Researcher: The target is an ImmA/IrrE family metallo-endopeptidase from an unclassified Clostridium: MKNIPLRVKNLVKKYGTRDPFLLASCLNLNVKFLEYSDNTKGYYIKVGKNKFVIINSNLTEDEKRVVLAHEIGHAVMHSSKEIHFLRENTLFPKGRHENEANKFAAELLIDLNIIDKCYIEELSLEQLARFMMVPKELIELKFQK

The starting design is a 69-residue minibinder: NLDFSGMNRAEKLVLSETLYKQLGLSAIALDDAEDAGASPEVVNAIMREIYRLARDAKRLQRDIYGPDN

Backbone model:
Amino acid sequence: MKNIPLRVKNLVKKYGTRDPFLLASCLNLNVKFLEYSDNTKGYYIKVGKNKFVIINSNLTEDEKRVVLAHEIGHAVMHSSKEIHFLRENTLFPKGRHENEANKFAAELLIDLNIIDKCYIEELSLEQLARFMMVPKELIELKFQK
Amino acid sequence: NLDFSGMNRAEKLVLSETLYKQLGLSAIALDDAEDAGASPEVVNAIMREIYRLARDAKRLQRDIYGPDN
């Protein structure tokens, strides 16, 4: 099992941001927004050294952040093949590498250090998700060891 | 290989969208071919197309936005 919280911590320290759009630029990812009328959320495509992230322009801004954070996870952790292609039809796809990318996104987008501990302890997962403006699934992943 | 030197910015942006869509479609075709057990010749042809599209998309991105994109 990769130490995903530590990898995210080191990445944020290195580039000084948790904003996935800024981080993608720092990592030289080729990000494009394209319109898709179906359930496509985005693509991750690695071709040699070049890493392409395509995000459905019809997503909400919050969903775009989640998809991009997920794809950054693949770019950082799953770059072993010469050509690697992943199509994302849901915000939280299943599979070992997908689970790692979901955990990466949760660790990146949720910084609990900015919230008072007693406030966290009083909120339900649903309430915390609303406060943090992220899907409940990311909150669940953040508290998963 | 792909020559876009005679295009204005709007034409280049449309071409960039086309290249990214074609790259996605070609990547899907590769997965489908591998799943179907296609010959190495067919698989390699699709891979060559993917490399060409990626190179052209990257070159065009640099032309539109500069070397940092």

Where do they meet?

Modeller: Two binder helices lie across target strands bearing L34, Y43, I45, V47, F52, I54, I83 and F85, with polar N30, K32 and E82 nearby. No binder here has been made or tested; all structures and outcomes are predictions.

Researcher: The first step changes the binder's K to R at position 21 and Q to S at position 61. K21 rests on target L34, and Q61 grazes N30. Is predicted binding stronger or weaker?

Modeller: Stronger in the model, so this becomes the current lead. R21 keeps L34 and hydrogen-bonds to the target backbone at E35, while S61 makes no lasting contact. Arginine's reach may help, though neither mutation is isolated.

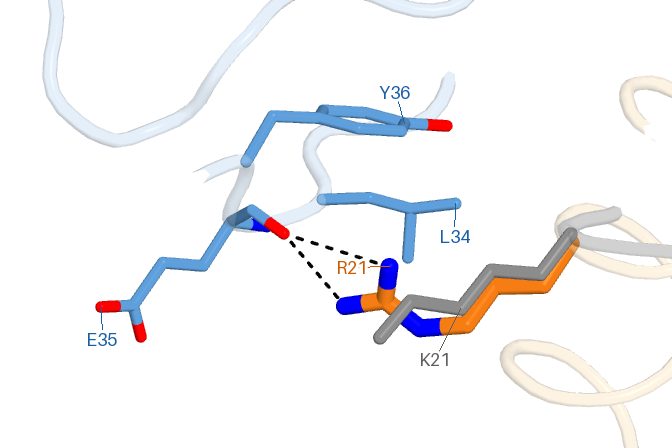
K to R at position 21 beside L34, E35 and Y36, with the old side chain gray, the new orange and target residues blue. Each close-up shows one of several predicted models, with close polar atoms joined by dashes; a bond that most other predictions lack is treated as absent in the text.

Researcher: Do E to I at position 17 and I to F at position 28 affect binding? E17 touches target L34, and I28 touches Y43 and F85.

Modeller: They seem to: predicted binding weakens greatly. I17 keeps L34, and F28 adds R87 to its partners, so the contacts don't explain the loss.

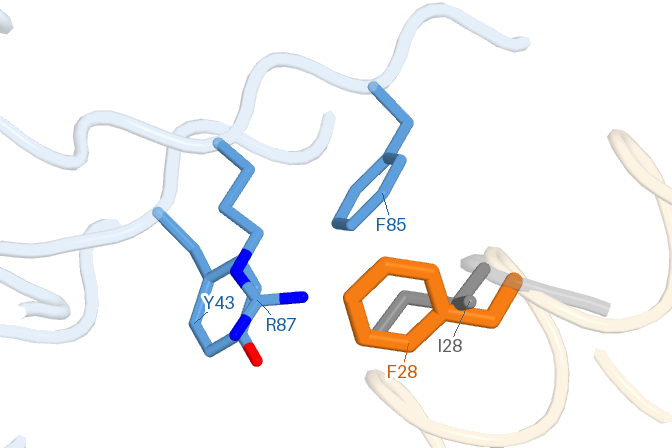
I to F at position 28, with target Y43, F85 and R87.

Researcher: With G to L at position 24 and M to K at position 47, would the binder hold more firmly? G24 brushes target I45 and F85, and M47 lies against I83.

Modeller: Yes, the model expects a firmer hold, and both mutations are kept. L24 meets Y43 and F85, plausibly filling space glycine leaves empty, and K47 retains I83. Binder A27 gains I45 as L23 loses it, and I28 loses Y43.

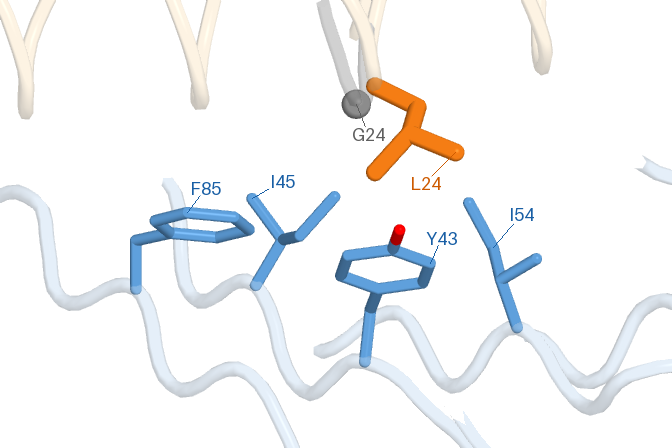
G to L at position 24, with target Y43, I45, I54 and F85.

Researcher: Are L to R at position 23 and I to P at position 50 favourable? The old residues touch target F52 and V47, respectively.

Modeller: No, the prediction is strongly unfavourable, with no reliable bound arrangement. Arginine may put charge against a nonpolar surface, and proline may disrupt the second helix.

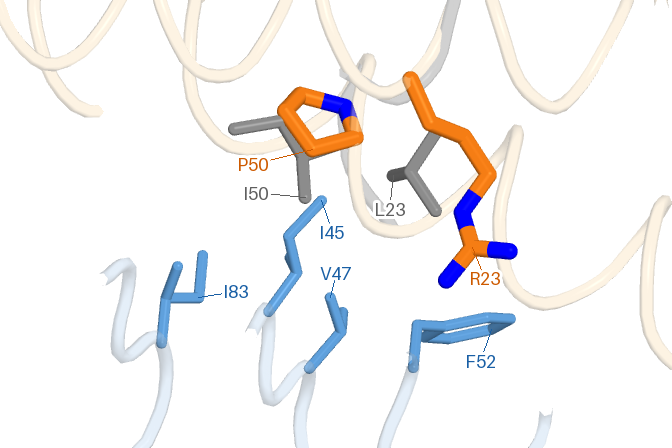
L to R at position 23 and I to P at position 50, overlaid on the earlier pose near target V47 and F52.

Researcher: Take L to Q at position 24 and Y to R at position 51. L24 contacts target Y43 and F85; Y51 contacts V47 and I83 and hydrogen-bonds to E82. Is this worse than the current lead?

Modeller: No, it is predicted to be about equivalent, and the lead stands. Q24 lies against Y36 and Y43, hydrogen-bonding to both, and R51 forms a salt bridge with E82. Polar gains may offset lost nonpolar contact.

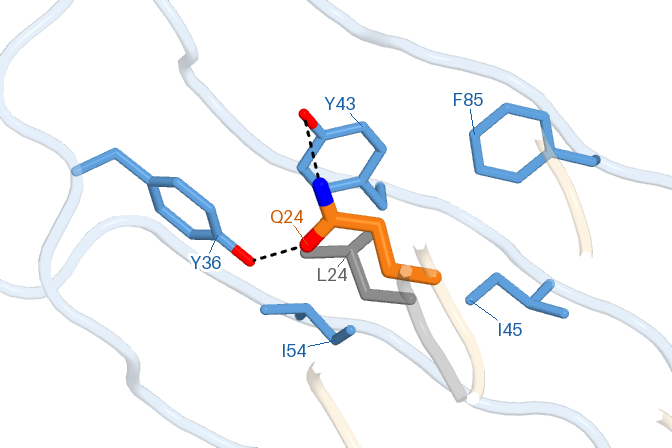
L to Q at position 24, with target Y36, Y43 and F85.

Researcher: Do Y to R at position 20 and A to V at position 54 improve or spoil binding? Y20 sits against target K32, F52 and I54, and binder A54 against V47 and F52.

Modeller: They spoil predicted binding badly, leaving no trustworthy pose. Arginine could repel K32, or branched valine could crowd alanine's spot.

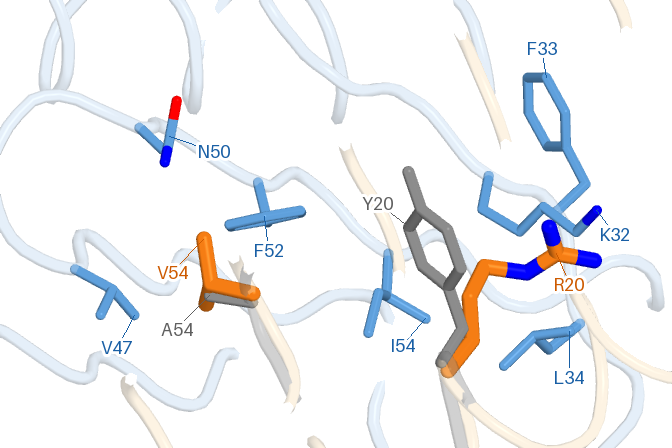
Y to R at position 20 and A to V at position 54, overlaid on the earlier pose near target K32, V47 and F52.

Researcher: Next come L to H at position 24, which contacts target Y43 and F85, and A to Y at position 57, which skims F52. Stronger or weaker?

Modeller: Far weaker, by prediction, and the binder's placement is uncertain. Since position 24 appears to accept polar glutamine, tyrosine's bulk at 57 is a reasonable suspect.

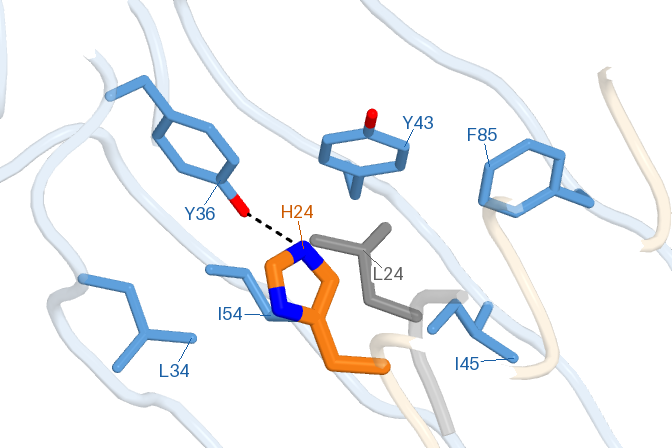
L to H at position 24, with target Y36, Y43 and F85.

Researcher: Does binding change with A to Q at position 54 and A to K at position 57? Binder A54 touches target V47 and F52, and A57 only grazes F52.

Modeller: It seems to: computed binding drops sharply, with no dependable pose. This face of the helix may sit too close to the target for long polar side chains.

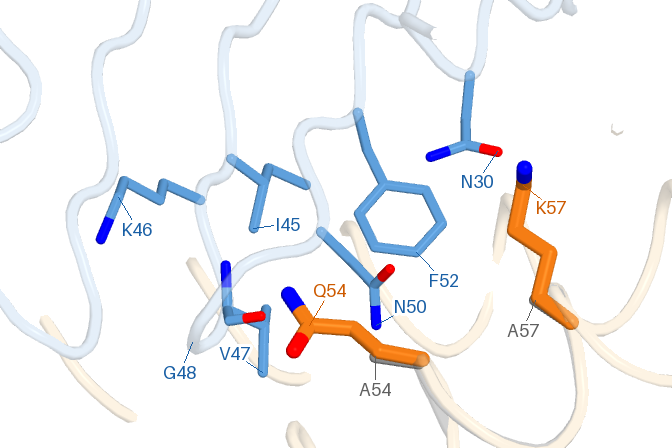
A to Q at position 54 and A to K at position 57, overlaid on the earlier pose near target V47 and F52.

Researcher: Would S to D at position 16 and Y to R at position 51 give a firmer hold? S16 hydrogen-bonds to target K32, and Y51 meets V47, E82 and I83.

Modeller: Yes, a firmer one is predicted, and both join the current lead. D16 forms a salt bridge with K32, R51 forms one with E82 while touching I83, and L24 gains I54. Complementary charges probably help, though R51 brings no net gain when paired with Q24, so the credit is unresolved.

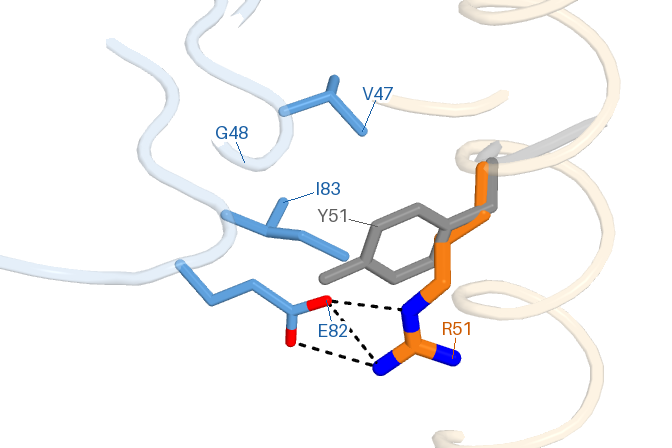
Y to R at position 51, with target V47, E82 and I83.

Researcher: Are L to G at position 24 and I to L at position 46 favourable? L24 now touches target Y43, I54 and F85, while I46 has no regular partner.

Modeller: No, unfavourable in the model. G24 merely brushes I45, and L46 stays out of contact. Removing leucine probably leaves a nonpolar gap.

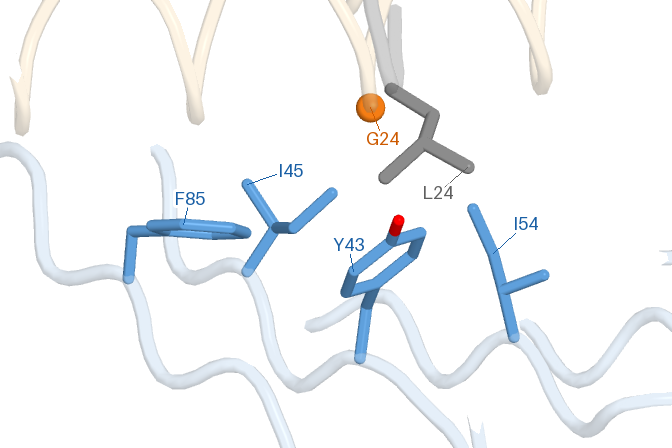
L to G at position 24, with target Y43, I45, I54 and F85.

Researcher: Consider D to T at position 16 and R to H at position 21. D16 pairs with target K32, and R21 meets L34 and the E35 backbone. Is the variant worse?

Modeller: Yes, predicted binding is worse. T16 hardly reaches K32, and H21 keeps only L34. Either lost polar link could be responsible.

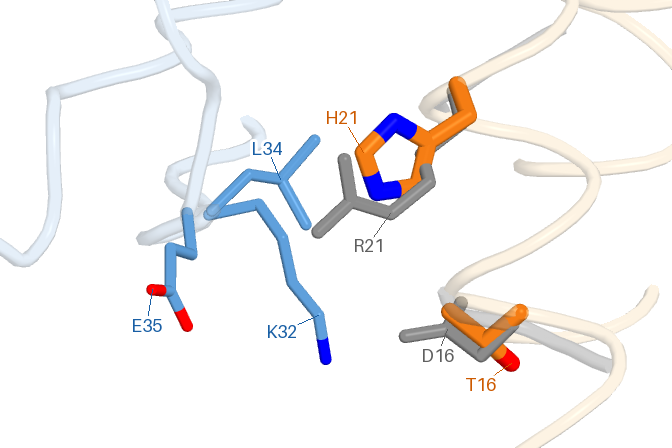
D to T at position 16 and R to H at position 21, with target K32, L34 and E35.

Researcher: Do Y to S at position 20 and Y to F at position 65 help or harm? Y20 covers target K32, F52 and I54, and Y65 grazes K32.

Modeller: Neither, the model suggests, so the lead is unchanged. S20 touches L34 in place of E17, and F65 still grazes K32. Binder A57 gains F52 and S61 hydrogen-bonds to K32, perhaps compensating for the missing ring.

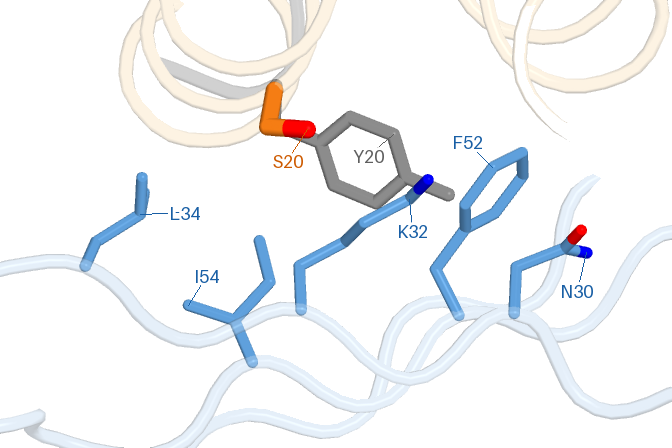
Y to S at position 20, with target K32, L34, F52 and I54.

Researcher: Try R to K at position 21, which meets target L34 and E35, and K to E at position 47, which touches I83. Stronger or weaker?

Modeller: Weaker, as computed. K21 loses the backbone bond and most contact with L34. E47 keeps I83, but L24 loses I54 and R51 loses its salt bridge, possibly because the new glutamate competes with target E82.

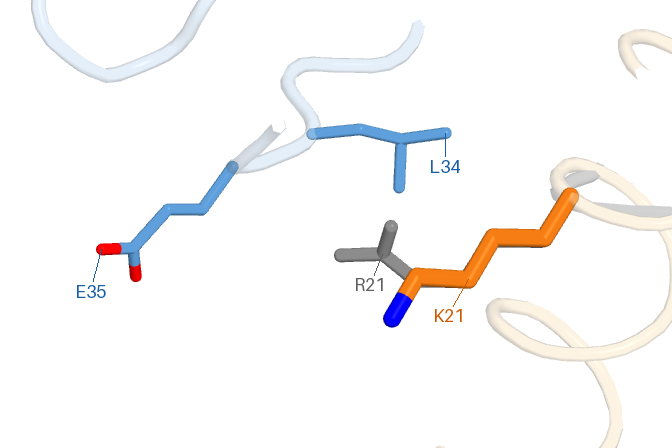
R to K at position 21, with target L34 and E35.

Researcher: Do L to P at position 24 and E to A at position 41 matter? L24 contacts target Y43, I54 and F85; E41 has no steady partner.

Modeller: Apparently: predicted binding weakens. A41 stays clear, while P24 touches Y43, I45 and I54 but misses F85. Binder A27 loses I45 and D31 loses F85, suggesting proline distorts the first helix.

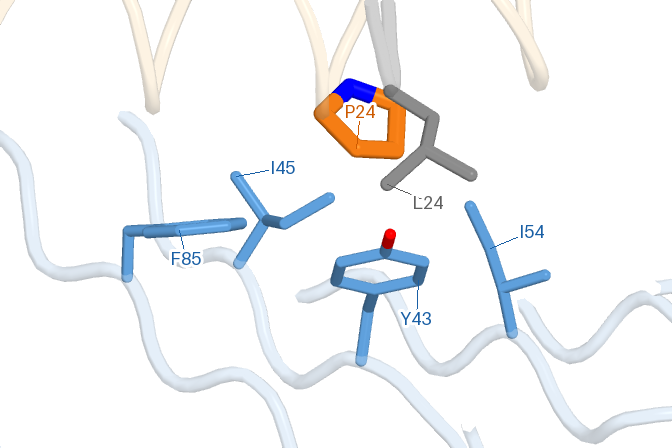
L to P at position 24, with target Y43, I45, I54 and F85.

Researcher: Would A to F at position 27 and I to E at position 50 tighten the hold? A27 sits against target I45 and F85, and I50 against V47.

Modeller: No, the expected hold is much looser, with no convincing pose. Phenylalanine may not fit, and glutamate may bury a charge against V47.

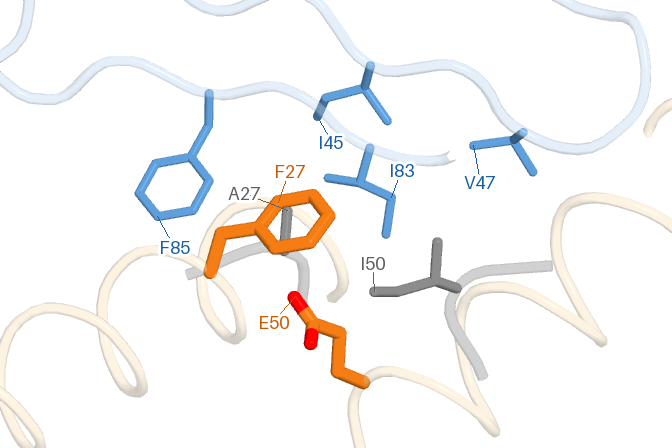
A to F at position 27 and I to E at position 50, overlaid on the earlier pose near target I45, V47 and F85.

Researcher: Are Y to K at position 20 and L to K at position 30 favourable? Y20 contacts target K32, F52 and I54, and L30 brushes I83.

Modeller: No, they are predicted to be very unfavourable, and no clear pose emerges. With serine tolerated at 20, positive charge near K32 is a likelier problem than losing the ring, though lysine at 30 could also contribute.

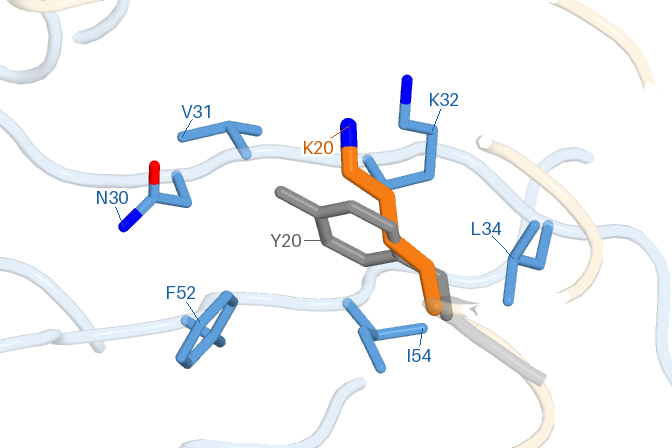
Y to K at position 20, overlaid on the earlier pose near target K32, F52 and I54.

Researcher: Which design is best overall?

Modeller: The current lead, carrying D16, R21, L24, K47, R51 and S61. It has a confidently modelled interface and is predicted to bind far better than the start: NLDFSGMNRAEKLVLDETLYRQLLLSAIALDDAEDAGASPEVVNAIKREIRRLARDAKRLSRDIYGPDN

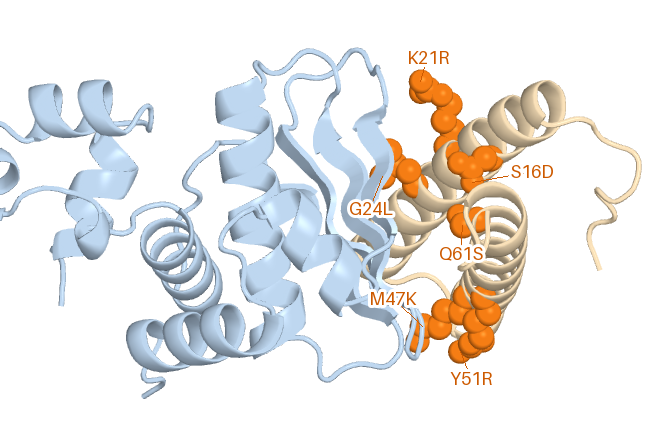
The final complex, with target pale blue, binder pale orange and side chains that differ from the start as orange spheres.

Researcher: What does this target want from a binder?

Modeller: The predictions favour a nonpolar centre, with the binder's L23 on F52, L24 on Y43, I54 and F85, I28 on F85 and I50 on V47, plus small alanines at 27, 54 and 57. Around it they favour aspartate at 16 for target K32, arginine at 21 for L34 and the E35 backbone, and arginine at 51 for E82, with K47 on I83 and K58 bonding to N30. Y20 covers F52 and I54 but appears replaceable by serine.

They disfavour positive charge at 20, charge at 23 or 50, glutamate at 47, bulk at the alanines, glycine at 24 and proline within the helices. Because the mutations come in pairs, each single-position preference remains an inference.